# Mutating a minibinder against the copper chaperone CopZ

The target was the copper chaperone CopZ, from the Terrabacteria group.

Target sequence: MSTTTYAVSGMSCAHCKATLTKVIGELDGVTGVDVDLATGQVTVSSTTEPDDALIGGVVDDAGYELTGRAA

Starting binder: NNILSERQADEIVRLMLEERFEEVERLLREGIPEEYASILERFMNFAERARRARSERERRRIIRKFRKLHREAQ

Here is the predicted structure of the unmutated complex.
Amino acid sequence: MSTTTYAVSGMSCAHCKATLTKVIGELDGVTGVDVDLATGQVTVSSTTEPDDALIGGVVDDAGYELTGRAA
Amino acid sequence: NNILSERQADEIVRLMLEERFEEVERLLREGIPEEYASILERFMNFAERARRARSERERRRIIRKFRKLHREAQ
């Protein structure tokens, strides 16, 4: 089990939680997604360490921007 | 679904290329019903990213994502 926190920009309202949870949660190995609008952070729980490029791609396609790892 | 017609999407793309972003925002809000607020946010995000783009290449990449979302919403 792994948890990785990403900084994501473009999260302006509550709708982004549902969108990001869905698109990231559909990725193989992802067991949980936590979106913190106040900090702009998305924490991904997964069976193995996630591929940052893959996470960034689905975030980009959804209309948001992955700016890096936050922790 | 009547989110955006192909004509509306083409007009919005033209306006983004012309950097007329106030008109882009207006057309998006007029063309997307309130019950589709989540997809409106996604379209608005792409428009904002296109506004902030530092190059024409970056702007066109973002516009391609906008068009992809429009196709998926049909």

Every structure and binding outcome here was computed, and none was measured.

## Trial 1: R42L, R49Q, R52S

Consider binder mutations R42L, R49Q and R52S: relative to the starting design, predicted affinity was greatly lowered. On helix 3, R42 had touched target T19 and A62, R49 had formed salt bridges with target D60 and E65, and R52 had also paired with that glutamate. Neutral replacements probably left those acids without partners, though the variant could not be placed reliably. The starting design remained the incumbent, the best so far.

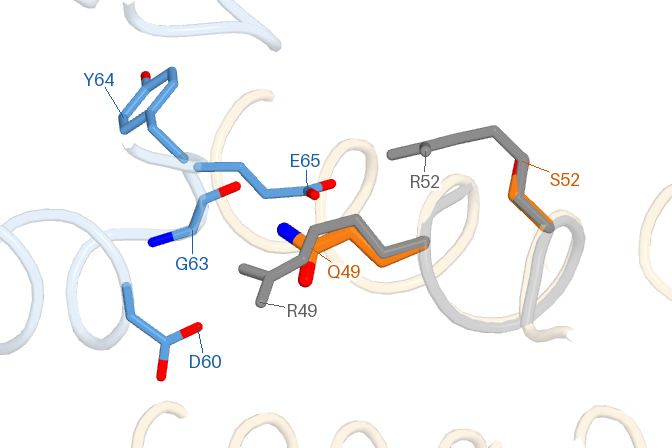
R49Q and R52S overlaid on the earlier pose, with old side chains gray, new ones orange, and target D60, G63, Y64 and E65 blue. Each close-up shows one of several predicted models, with close polar atoms joined by dashes; the text counts only contacts that most of the models share.

## Trial 2: A37Q, E41F, R42N, R49M

Predicted binding with A37Q, E41F, R42N and R49M worsened sharply. Binder A37 had rested against target H15, while E41 had touched target C13 and hydrogen-bonded to target Y64. No dependable complex emerged, perhaps because phenylalanine cannot make that bond and two positive charges had gone.

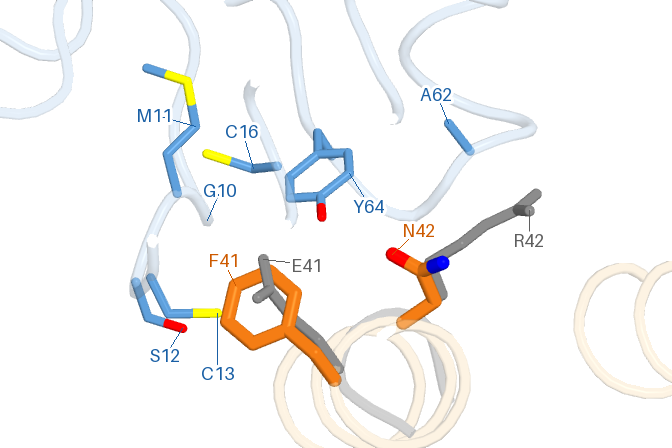
E41F and R42N overlaid near target C13, C16, A62 and Y64.

## Trial 3: E41N, N45E, R49M

Versus the incumbent, the variant with E41N, N45E and R49M was predicted to bind far worse. Binder N45 had hydrogen-bonded to the backbone of target G10. The new contacts were uncertain, but glutamate lacks asparagine's hydrogen-bond donor, and methionine cannot reproduce the salt bridges of R49.

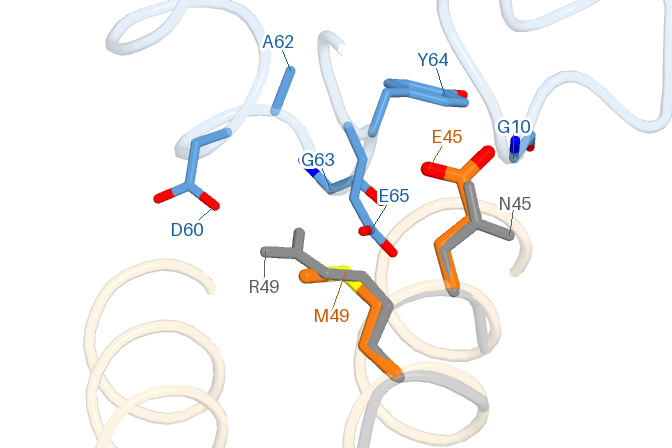
R49M and N45E overlaid near target G10, D60 and E65.

## Trial 4: S38D, E41H, F43M, K68A

Relative to the incumbent, S38D, E41H, F43M and K68A were predicted to favor complex formation. Binder D38 kept serine's contact with target H15 and added a hydrogen bond to target T19. H41 exchanged glutamate's hydrogen bond to target Y64 for one to the target G10 backbone, and lay against target C13, C16 and Y64, a patch that plausibly suited a polar ring.

Binder position 43 made no lasting target contact before or after, and A68, on helix 4, gave up a salt bridge to target D61. No mutation could be credited alone, and all four entered the new incumbent.

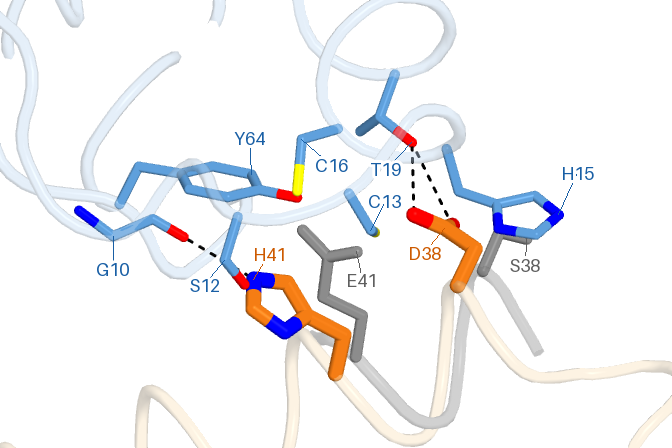
E41H and S38D with target G10, C13, H15, C16, T19 and Y64.

## Trial 5: P33G, Y36N, A37P

When P33G, Y36N and A37P were introduced, the modelled complex was tighter. In the incumbent, A37 had only grazed target H15, whereas P37 sat against it. Proline offers more nonpolar surface and often suits the start of a helix, which may have helped. Binder loop positions 33 and 36 had no persistent target contact in either design, but could have acted indirectly. All three mutations were carried forward.

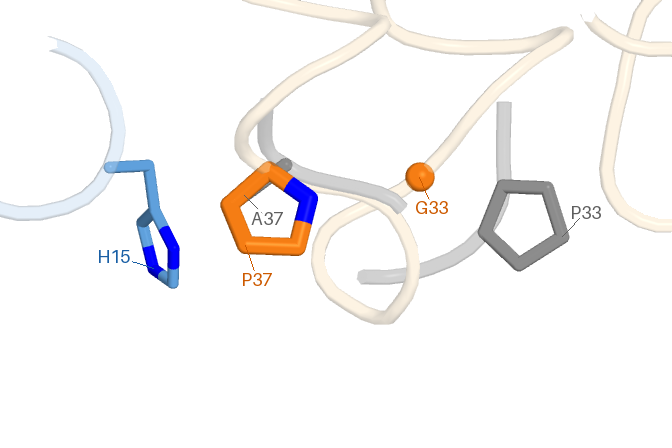
A37P and P33G with target H15.

## Trial 6: R42F, F46Q, R61K

The predicted consequence of R42F, F46Q and R61K was greatly weakened binding. Binder R42 had lain along target T19, A62 and Y64, hydrogen-bonding to that alanine's backbone. F46, on helix 3, had covered target A62 and G63, and R61, on helix 4, had paired with target D60. The variant's placement was unreliable, possibly because it removed a hydrogen-bond donor and made a nonpolar contact polar. The incumbent stood.

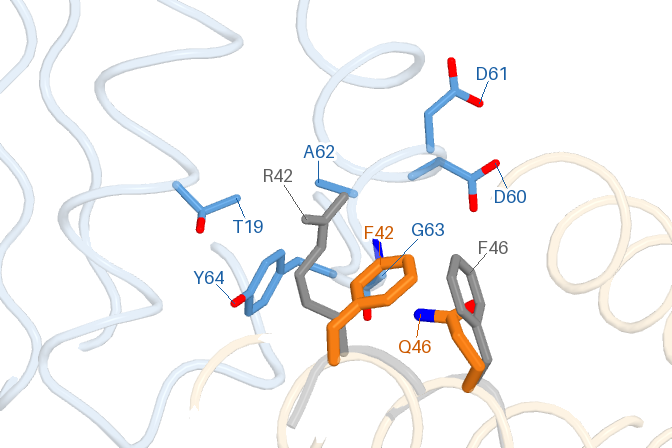
R42F and F46Q overlaid near target T19, A62, G63 and Y64.

## Trial 7: H41Y, F46I, R61S

Consider H41Y, F46I and R61S: computed affinity fell far below the incumbent's. No clear binding geometry emerged. Tyrosine may have been too large for histidine's place beside the target cysteines, while isoleucine lacked the flat face of F46 and serine could not form a salt bridge with target D60.

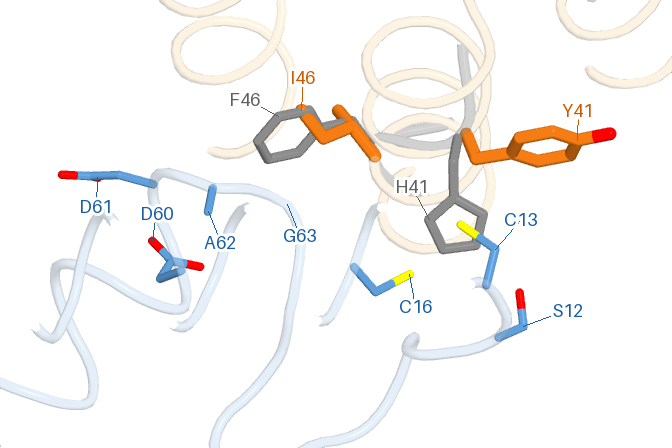
H41Y and F46I overlaid near target C13, C16, A62 and G63.

## Trial 8: R42A, F46H, K65N

Modelled binding with R42A, F46H and K65N worsened greatly. Binder K65, on helix 4, had paired with target D60 and D61. Although the new contacts were uncertain, neutralizing that lysine, truncating R42 and making the ring at 46 more polar could each have contributed.

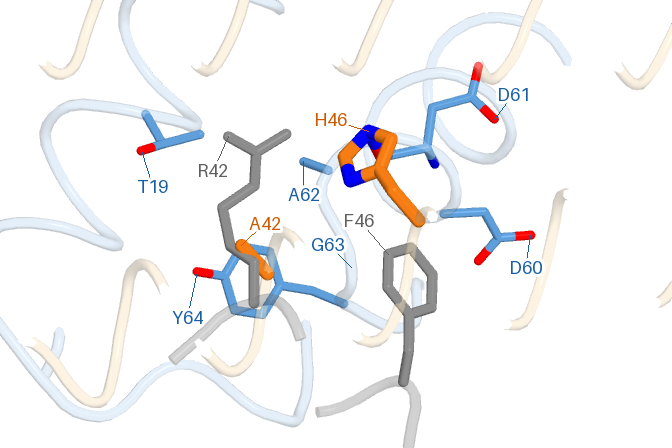
R42A and F46H with target T19, A62, G63 and Y64.

## Trial 9: N45S, F46S, K65N

Versus the incumbent, the design with N45S, F46S and K65N was expected to bind much worse. Binder N45 had hydrogen-bonded to the target backbone at G10 and G63. All three replacements were shorter and may have failed to reach their partners, but no trustworthy complex was available to check.

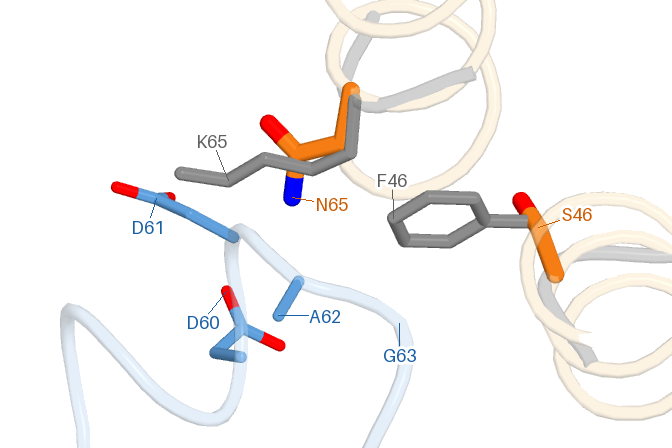
K65N and F46S overlaid near target D60, D61, A62 and G63.

## Trial 10: H41M, R49N, R61I

Relative to the incumbent, H41M, R49N and R61I strongly disfavored complex formation in the prediction. Both binder arginines had paired with target D60, and H41 had hydrogen-bonded to target G10. The interface was left unresolved, plausibly because both charges and the polar ring had gone.

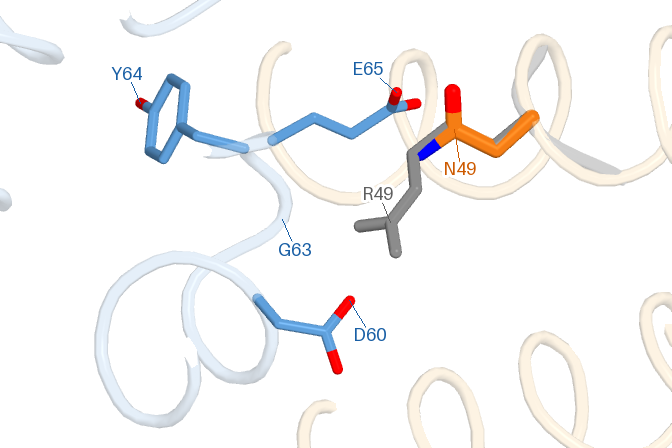
R49N overlaid near target D60, G63, Y64 and E65.

## Trial 11: D38V, R49L, K65R

When D38V, R49L and K65R were introduced, the computed complex was far weaker, and its geometry was doubtful. K65R preserved the charge, so the likelier causes were the nonpolar replacements: valine could not hydrogen-bond to target T19, nor leucine pair with target D60 and E65.

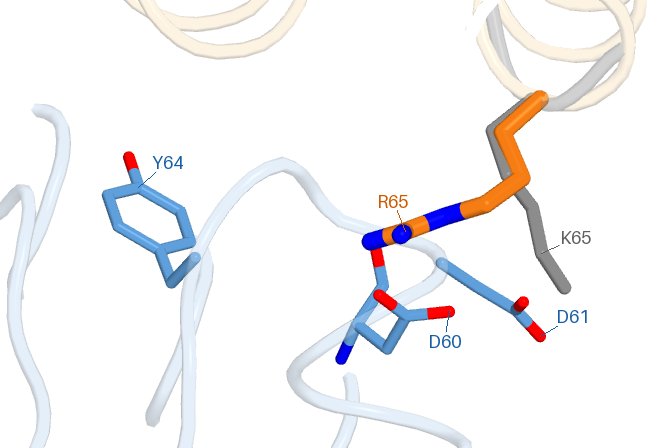
K65R overlaid near target D60, D61 and Y64.

## Trial 12: P37V, F46R, R61K

The expected consequence of P37V, F46R and R61K was severely weakened binding. The binder lost the rings that had met target H15, A62 and G63, and found no convincing position. Despite the nearby target acids, arginine may have been a poor substitute for phenylalanine's nonpolar face.

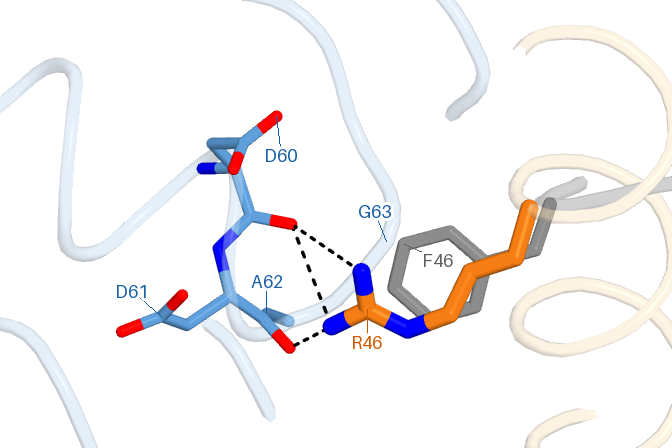
F46R with target D60, D61, A62 and G63.

## Trial 13: D38N, F46Q, R52K, R61A

Consider D38N, F46Q, R52K and R61A: predicted affinity was much lower than the incumbent's. The new contacts could not be established. Because D38N and R52K were fairly conservative, suspicion fell on losing the aromatic cover over target A62 and G63 and a salt bridge to target D60.

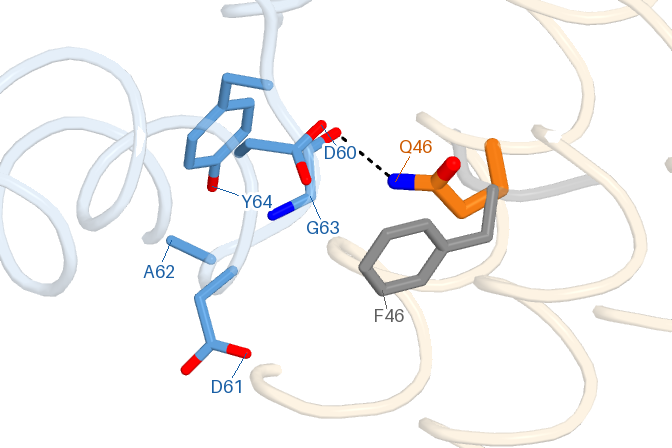
F46Q with target D60, A62 and G63.

## Trial 14: R42Q, N45D, R61F, K65M

Computed binding with R42Q, N45D, R61F and K65M worsened steeply. The binder shed three positive charges, two of which had paired with target D60, and gained a negative one. That probably suited the acidic target patch poorly, though no reliable arrangement was obtained.

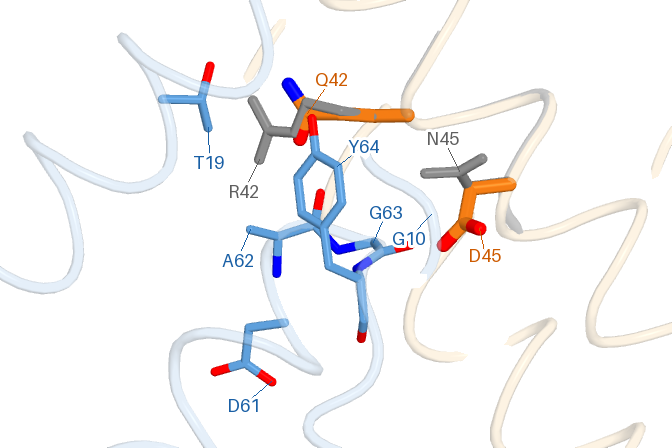
R42Q and N45D overlaid near target G10, T19, A62 and G63.

## Trial 15: V13A, E34P, E48R

Versus the incumbent, the variant with V13A, E34P and E48R was predicted to bind better. These binder positions lay in helix 1, a loop and helix 3, respectively. None consistently touched the target before or after, so their contacts did not explain the gain. A stiffer loop or a more positive net charge might have contributed. This variant became the incumbent.

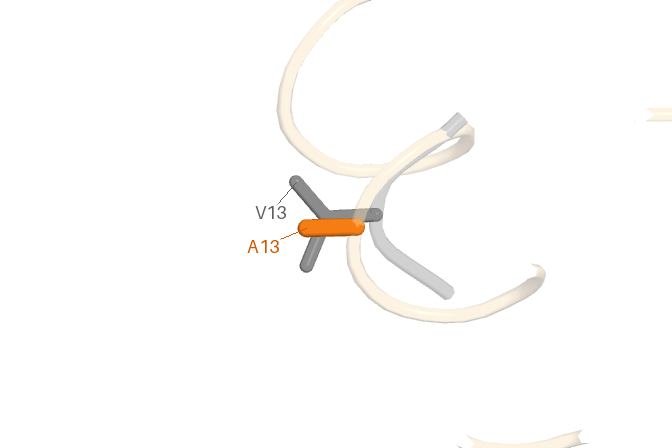
V13A, with no target residue near enough to be drawn.

## Trial 16: F46Q, R49G, R61Y, K65Q

Relative to the new incumbent, F46Q, R49G, R61Y and K65Q were predicted to disfavor complex formation heavily. Binder F46 had touched target G63, and the other three residues had all paired with target D60. The variant had no well-defined placement, probably reflecting those losses, and glycine may also have loosened helix 3.

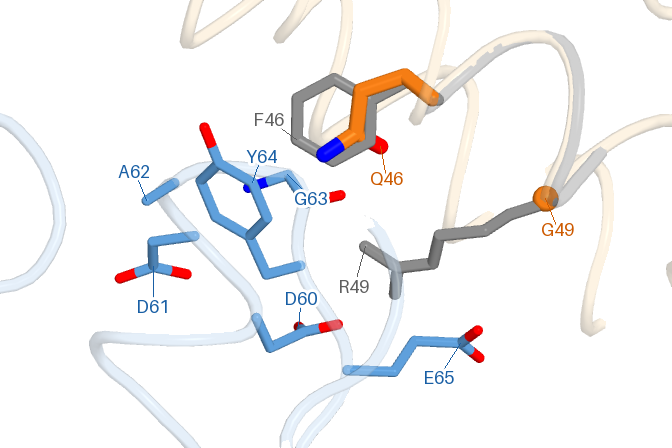
R49G and F46Q overlaid near target D60, G63, Y64 and E65.

## Trial 17: R42M, R49S, R61T, K65R

When R42M, R49S, R61T and K65R were introduced, the modelled complex was much weaker, with uncertain contacts. Methionine could not replace arginine's hydrogen bond to target A62, and the charge kept at binder position 65 apparently did not compensate for those removed. The incumbent was retained.

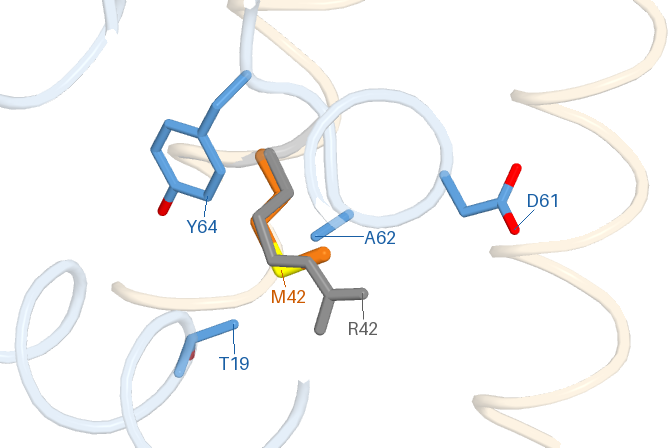
R42M overlaid near target T19, D61, A62 and Y64.

## The resulting design

The best design came from trial 15 and also carried the mutations of trials 4 and 5. It was predicted to bind far better than the start, through a confidently modelled interface.

Final binder: NNILSERQADEIARLMLEERFEEVERLLREGIGPENPDILHRMMNFARRARRARSERERRRIIRKFRALHREAQ

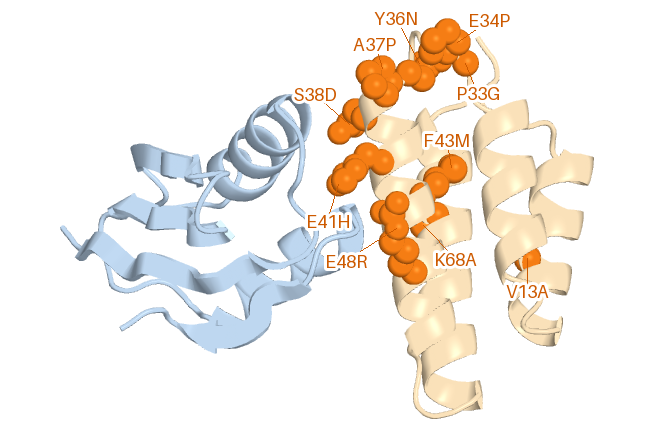
The whole final complex, with the target pale blue, the binder pale orange and side chains that differ from the start as orange spheres.

## What the predictions favored against CopZ

At one end of binder helix 3, the predictions favored compact side chains: proline at 37 against target H15, a hydrogen-bond acceptor such as aspartate at 38 for target T19, and histidine's polar ring at 41 beside target G10, C13, C16 and Y64.

In the middle, they favored arginine at 42 and asparagine at 45, both hydrogen-bonding to the target backbone, and phenylalanine at 46 over target G63. Beyond these, positive charge was preferred. Binder R49 bonded to the backbone of target D60 and Y64, and joined binder R52, R61 and K65 in complementing the target's acidic D60, D61 and E65. Binder K68 was dispensable in the combination tried.

The predictions argued against removing that central positive charge, replacing the phenylalanine, or putting an acid at 45. Every large loss altered at least one of binder R42, F46 and R49, and every gain preserved all three. Because mutations always came in groups, the evidence favored keeping this core intact without establishing what each residue contributed alone.